The starting design was an 89-residue minibinder modelled against a peptidase S1 from Paracoccaceae, possibly a single domain of that protein.

Target sequence: MTPLFRNTFAAALIVSLPAFAQAMCPSYQQSGAALSYDAEQAYVPQSTTVIAGGDLDLSSCAEIPGTGYVIENPDFTMQYDALGMGRALEIRVDGDCDTVLLVNTASGEWLFNDDAMEMNPALRIENAASGQYDIWVGTYGTETCEATMTVETF

Starting binder sequence: QEVRNPEGRRFPSAEDYLAYLERQMAKFMRLTGVKREALEAEARRAGQTPAEVLAGRAEVARLRGDRRRSHQLRKLERAARSRERLLAQ

Folding the sequences together gives this model.
């Protein structure tokens, strides 16, 4: 009499779930080209060239305002010293195509603009705090173009 | 001689502001395919300003779901309106 004690071994099925790709969105935890300005220095406009655009579609990024295309890291990582002067900080872009501007401020606020100078973006931050400002210069469409980013205080 | 646009952005003079507007309008006319002469002729026929014609075109583009065209026509409208105001002073 043979005992029936054979267990059915469930084969371990390794279910390869697709890795949830993190949405490829702008990240201020990466660095861009370093800039350092203070409120007195930037009372004279400070301009830097950049290639506007990138592969990341802002409209796919739920926590970040705006539309258009940027790269993941900032185009610029700017250290700003307000010198206690209480000035407004303006960041603006003029380029060869339809540009957009995205900034993460010293307080971690996301700001977006594409038309404050009728056709070109500008952001003005009243009484801007000292700290790190991460700046993305993007494009409304998928093209890239040469642009100038300008920082000025008022 | 310094002037400001409606958002308070400074330009060294009215002449510099006008030159900026003309350059940007030429760029956005190229991007949208708007021809200046045709726009001006339509404005005359309709008894409207160029900015008013562009506002109507932007609204049509919006209703058709063409977001890029509507967006760029609104930018062009804004520049035309600023130019019209500057020249009318």
């Amino acid at each position: 009499m043979t005992p029936l004690f054979r267990n059915t071994f469930a084969a371990a099925l390794i279910v390869s779930l697709p890795a949830f790709a993190q949405a490829m969105c702008p990240s201020y935890q990466q660095s861009g080209a370093a800039l350092s300005y203070d409120a007195e220095q930037a009372y004279v406009p400070q301009s830097t060239t950049v290639i506007a655009g990138g592969d990341l579609d802002l409209s796919s990024c739920a926590e970040i305002p705006g539309t258009g295309y940027v790269i993941e890291n900032p185009d610029f990582t700017m250290q700003y010293d307000a010198l206690g002067m209480g000035r407004a900080l303006e960041i603006r872009v003029d380029g060869d195509c339809d540009t957009v501007l995205l900034v993460n401020t010293a307080s971690g606020e996301w700001l977006f603009n594409d038309d404050a100078m009728e056709m070109n973006p500008a952001l003005r931050i009243e009484n801007a705090a000292s700290g790190q400002y991460d700046i993305w210069v993007g494009t409304y469409g998928t093209e890239t173009c040469e642009a100038t980013m300008t920082v000025e205080t008022f | 001689q310094e002037v400001r646009n409606p958002e308070g952005r400074r330009f060294p003079s009215a002449e510099d502001y006008l030159a900026y507007l003309e350059r940007q309008m030429a760029k956005f006319m190229r991007l949208t395919g708007v021809k200046r002469e045709a726009l001006e002729a339509e404005a005359r026929r309709a008894g409207q300003t160029p900015a008013e014609v562009l506002a109507g075109r932007a609204e049509v583009a919006r209703l058709r779901g063409d977001r890029r065209r509507s967006h760029q026509l609104r930018k062009l409208e804004r520049a035309a309106r600023s130019r019209e105001r500057l020249l009318a002073q």

The binder's first and fourth helices lay against acidic target loops spanning Asp96 to Asp98 and Asp114 to Asn120, surrounding Glu118 and Met119. Its two N-terminal strands reached toward target Met117, Glu90 and Arg124. All structures described here, and every gain or loss in binding, were computed rather than measured.

The first design carried His71→Tyr in the binder's fourth helix, where histidine hydrogen-bonded to target Asp114 and rested against Tyr140. Our calculations indicated that the replacement disfavored complex formation. Tyrosine kept the hydrogen bond but lost the Tyr140 contact, suggesting that the larger ring fitted less well. The start remained the working design.

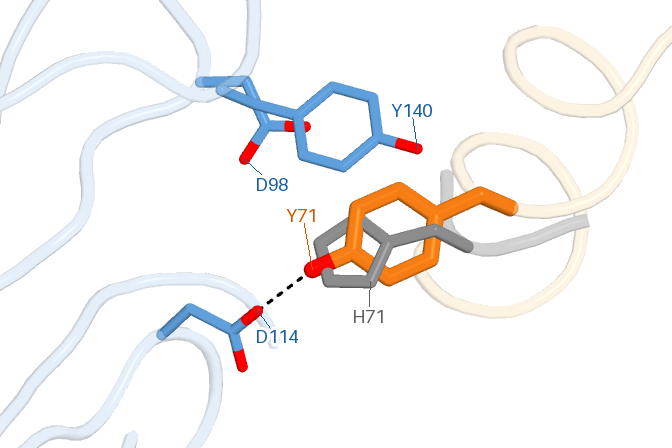
His71→Tyr, with the old side chain in gray, the new one in orange, and target Asp98, Asp114 and Tyr140 in blue. Only one of the repeated predictions is pictured each time, with dashes for its possible hydrogen bonds; some don't hold up in repeat predictions, and the text doesn't count them.

Arg30→His changed a first-helix residue that only grazed target Asp96. With it in place, predicted binding was weaker than for the working design. Histidine made no lasting contact, and the salt bridges from binder Arg23 and Arg68 to target Asp94 and Glu143 disappeared. Positive charge may be useful even at the edge of this acidic surface, and Arg30 stayed.

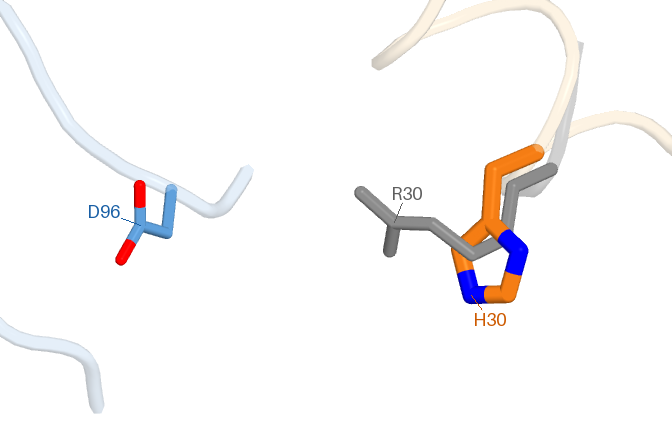
Arg30→His beside target Asp96.

Gln24→Asn shortened a first-helix side chain that hydrogen-bonded to target Asp94 and Asn120 and touched Met119. Computed affinity increased relative to the working design. Asparagine gave up Asp94 but kept the other two partners, while binder Lys27 settled against target Asp96. The shorter amide may have let the helix sit more comfortably. Asn24 was carried forward.

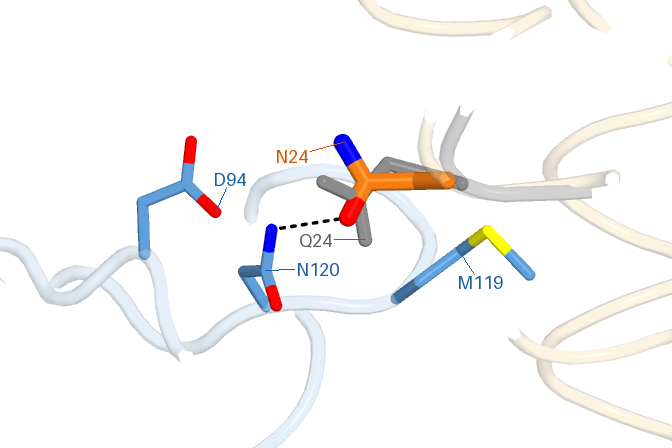
Gln24→Asn with target Asp94, Met119 and Asn120.

Phe28→Tyr added a hydroxyl to a first-helix ring lying against target Asp98 and Met119. The calculations indicated that this strongly disfavored complex formation. Tyrosine kept both contacts and hydrogen-bonded to Asp98, but binder Asn5 lost its bond to the target Ala116 backbone, and binder Phe11 left target Met117. Those distant losses may have outweighed the local gain. The working design was unchanged.

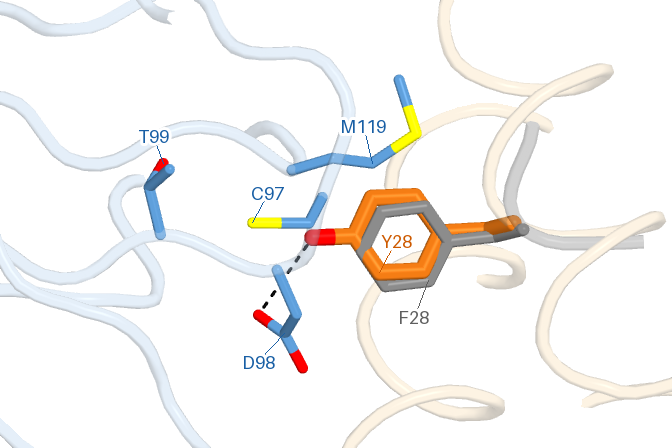
Phe28→Tyr with target Cys97, Asp98, Thr99 and Met119.

The next design paired Leu21→Phe with Leu76→Arg. Leu21, in the first helix, leaned on target Glu118, whereas Leu76, in the fourth, had no stable target contact. With both replacements, modelled binding was much weaker than for the working design. Phe21 still met Glu118, Arg76 found no partner, and contacts shifted around the binder's strands. This design alone could not assign the loss to either replacement, and the pair was dropped.

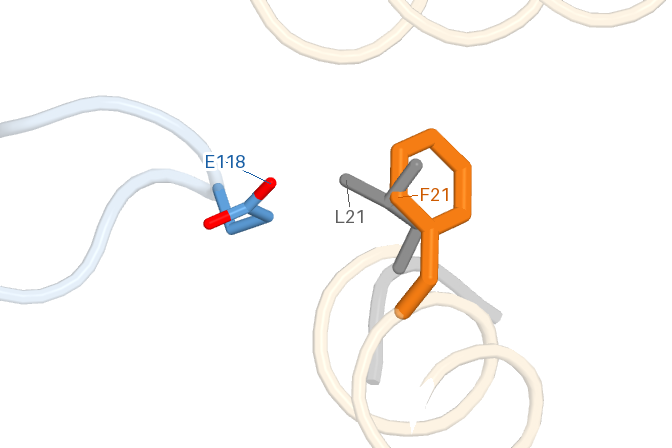
Leu21→Phe, one of the paired replacements, beside target Glu118.

Lys27→Tyr replaced a first-helix lysine that hydrogen-bonded to the target Gly95 backbone and lay against Asp96. Predicted affinity fell sharply from that of the working design. Tyrosine rested on target Cys97 instead. A rigid, neutral ring probably could not substitute for a flexible, charged donor reaching into an acidic loop, so lysine was retained.

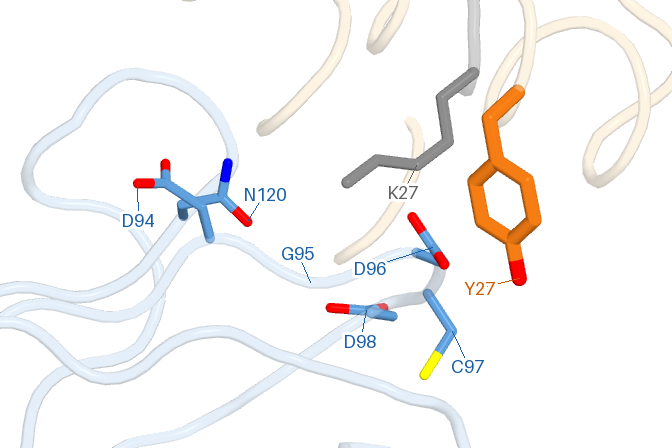
Lys27→Tyr with target Asp94 through Asp98 and Asn120.

Phe28→Leu and Leu76→Thr were made together, changing the ring over target Asp98 and Met119 and a leucine without a steady target partner. By our calculations, the pair disfavored complex formation. Leu28 only brushed Met119, and Thr76 did not engage the target. Lost aromatic packing was a plausible cause, although an effect of Thr76 on the binder's helix could not be excluded. Neither was kept.

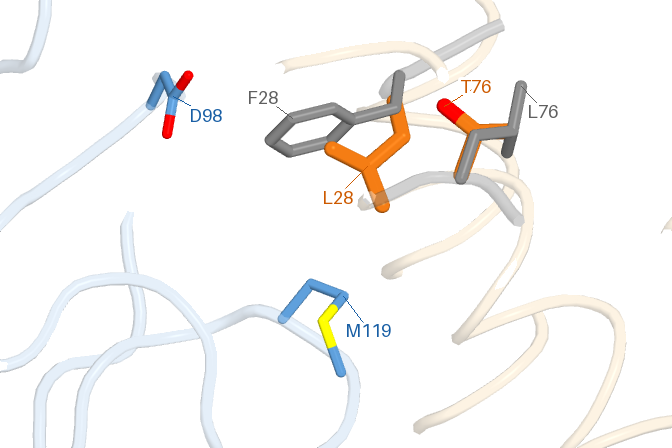
Phe28→Leu and Leu76→Thr with target Asp98 and Met119.

Leu21→Phe was then made alone, at the position touching target Glu118. Binding was predicted to be stronger than for the working design. Phenylalanine kept that contact, perhaps covering more of the glutamate's hydrocarbon stem. Binder Pro6 also reached target Met117, and the backbone of binder Glu7 bonded to target Arg124. Phe21 was adopted, and the comparison implicated Arg76 in the earlier paired loss, for reasons its contacts did not reveal.

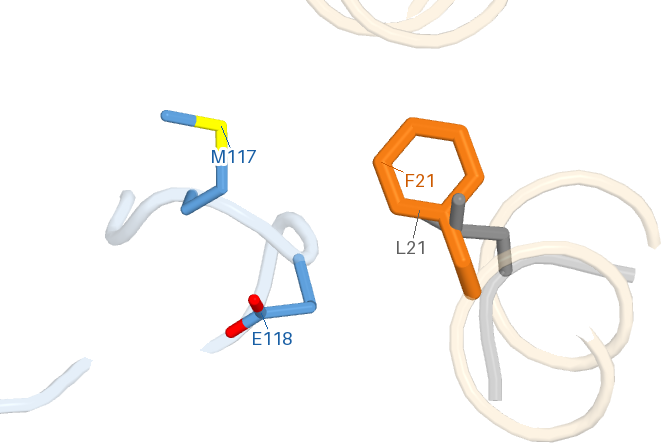
Leu21→Phe with target Met117 and Glu118.

Pro6→Gln and Tyr20→Met came next. The loop proline touched target Met117, while the first-helix tyrosine hydrogen-bonded to target Asp94 and Asn120 and lay against Asp94 and Glu118. Against the working design, computed affinity decreased greatly. Gln6 had no persistent contact, and Met20 touched Met117 and Glu118 without making hydrogen bonds. Losing the tyrosine hydroxyl may have mattered, but the two effects were not separated. Both replacements were discarded.

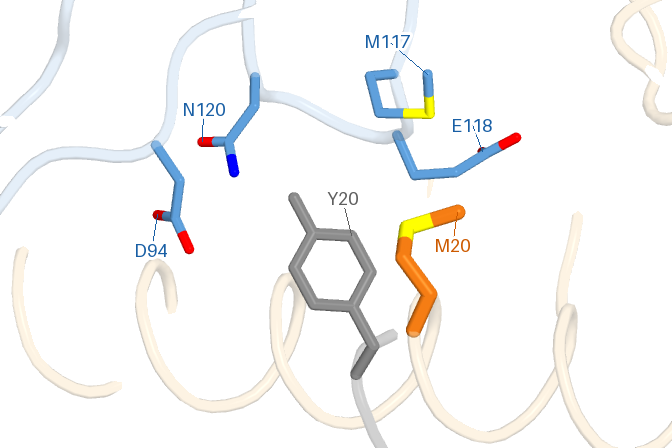
Tyr20→Met with target Asp94, Met117, Glu118 and Asn120.

Lys27→Met removed an amino group that by now bonded to target Asn120 and the backbones of Gly95 and Cys97. Our calculations indicated that complex formation was strongly disfavored, and they gave no reliable placement of the binder. Methionine resembles lysine in shape, so this result, like that for tyrosine, suggested a need for the charged tip. Lys27 stayed.

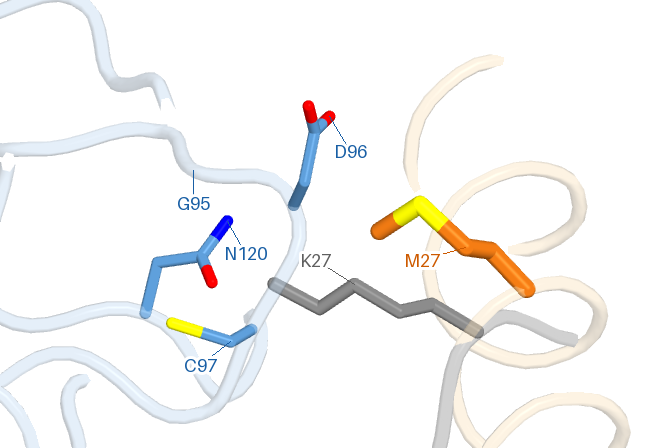
Lys27→Met, overlaid on the earlier design's pose, with target Gly95, Asp96, Cys97 and Asn120.

Lys75→Thr altered a fourth-helix residue that formed a salt bridge with target Asp98, bonded to the Asp114 and Met119 backbones, and touched Asp115. With threonine there, expected binding was far weaker than for the working design. The model could not settle on a trustworthy complex. Being short and neutral, threonine presumably could not link the two acidic loops, and it was not kept.

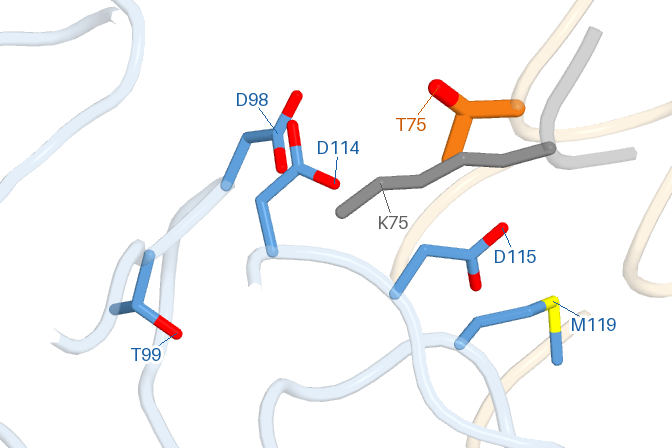
Lys75→Thr, superimposed on the earlier design's pose, with target Asp98, Asp114, Asp115 and Met119.

Arg9→Phe changed the binder's second strand, where arginine now pressed against the similarly charged target Arg92. Predicted affinity rose above that of the working design. The ring nestled among target Glu90, Ala116, Met117, Ala122, Leu123 and Arg124, and binder Asn5 and Phe11 regained their contacts with the Ala116 backbone and Met117. The gain probably combined relief of charge repulsion with burial of nonpolar surface. Phe9 joined the working design.

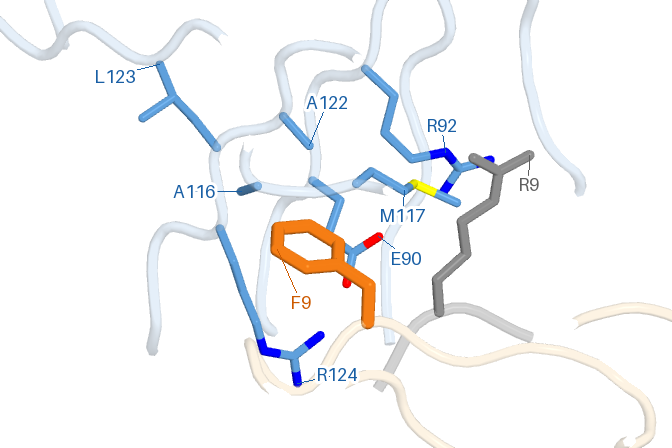
Arg9→Phe with target Glu90, Arg92, Ala116, Met117 and Ala122 through Arg124.

Phe9→Val put a small branched side chain in place of the ring spanning that patch. The calculations showed complex formation to be heavily disfavored. Valine reached only target Met117, which suggested that nonpolar character was insufficient without the size to fill the site. Phe9 was retained.

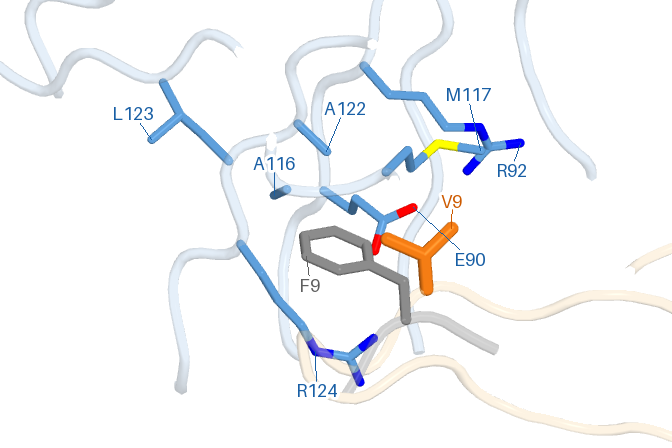
Phe9→Val with target Glu90, Arg92, Ala116, Met117 and Ala122 through Arg124.

Phe21→Leu and Phe28→Tyr together changed the ring on target Glu118 and the ring on Asp98 and Met119. With both in place, modelled binding was stronger than for the working design. Leu21 still touched Glu118, while Tyr28 kept its packing and hydrogen-bonded to Asp98 and the Met119 backbone. This sequence differed from the earlier Tyr28 design only by Phe9, which may have steadied the strands enough for the hydroxyl to be useful. Neither replacement could be credited alone, and both were carried forward.

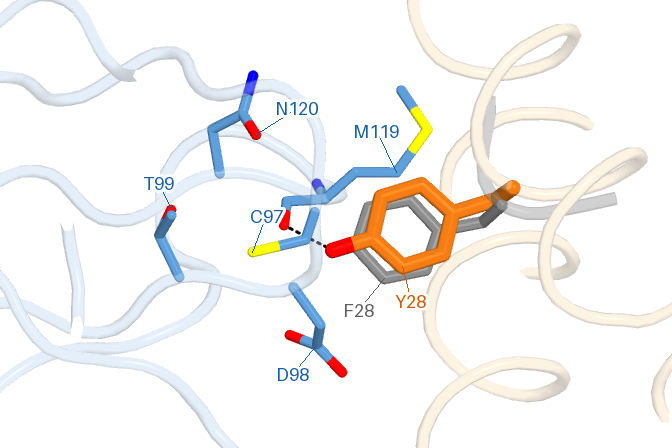
Phe28→Tyr with target Cys97, Asp98, Thr99, Met119 and Asn120.

Lys75→Ala cut back the side chain that bridged target Asp98 and the Asp114 and Met119 backbones. Computed affinity dropped steeply relative to the working design, and no dependable bound arrangement emerged. As with threonine, loss of charge and reach was the likely cause. Lysine remained.

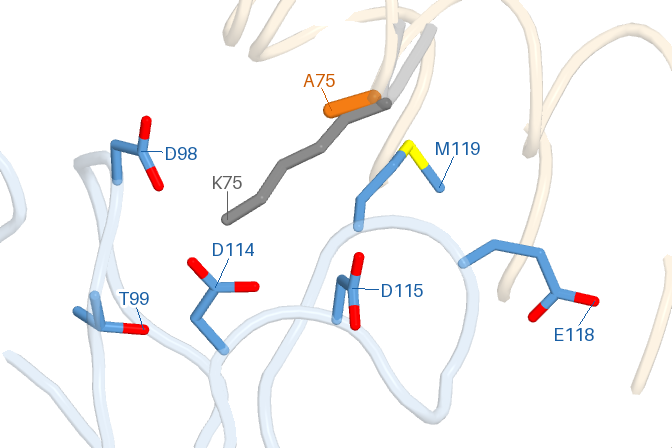
Lys75→Ala, placed on the earlier design's pose, with target Asp98, Asp114, Asp115 and Met119.

Lys75→His put an imidazole ring at the same junction of target Asp98, Asp114, Asp115 and Met119. Our calculations indicated that this greatly disfavored complex formation. Histidine still touched the last three but made neither the salt bridge nor the backbone hydrogen bonds, and binder Gln72 lost its bond to Asp98. Packing alone apparently could not replace lysine's ammonium group, and histidine was set aside.

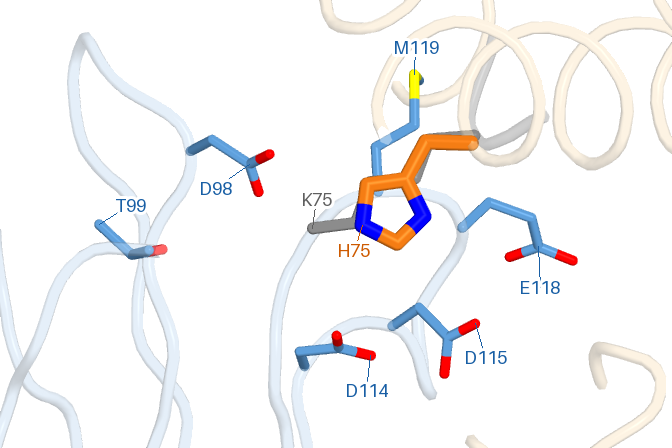
Lys75→His with target Asp98, Asp114, Asp115 and Met119.

The best design overall carried Arg9→Phe, Gln24→Asn and Phe28→Tyr, with position 21 back at leucine. Its interface was modelled with confidence, and its predicted binding was far stronger than at the start.

Final binder sequence: QEVRNPEGFRFPSAEDYLAYLERNMAKYMRLTGVKREALEAEARRAGQTPAEVLAGRAEVARLRGDRRRSHQLRKLERAARSRERLLAQ

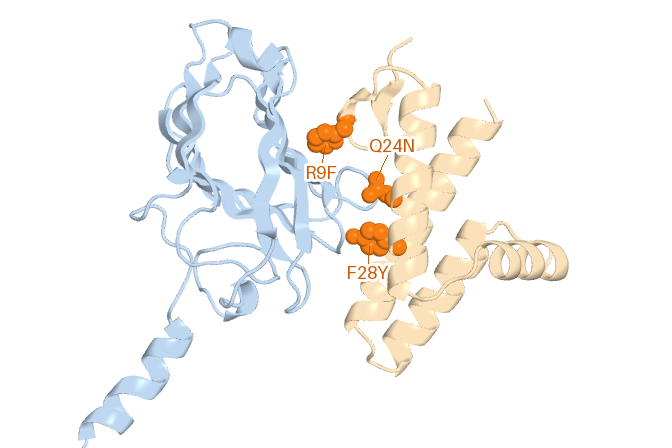
The final complex, with the target in pale blue, the binder in pale orange, and the side chains that differ from the start as orange spheres.

The predictions favored a binder that met the target's acidic loops with long, positively charged hydrogen-bond donors: Lys75 between target Asp98 and the Asp114 and Met119 backbones, and Lys27 beside target Gly95 and Asn120. The patch around target Met117 and Ala122, flanked by arginines, instead favored a large nonpolar ring at binder position 9. Along the first helix, the preferences were a short amide at 24 and an aromatic ring at 28, with tyrosine there favored only in the design that also held Phe9 and Leu21. Either leucine or phenylalanine at 21 could cover target Glu118.

The predictions also favored keeping binder His71, Arg30 and, on evidence from paired replacements, Tyr20 and Leu76. They argued against removing the charge of either key lysine, shrinking the ring at 9, or placing arginine at 9 or 76.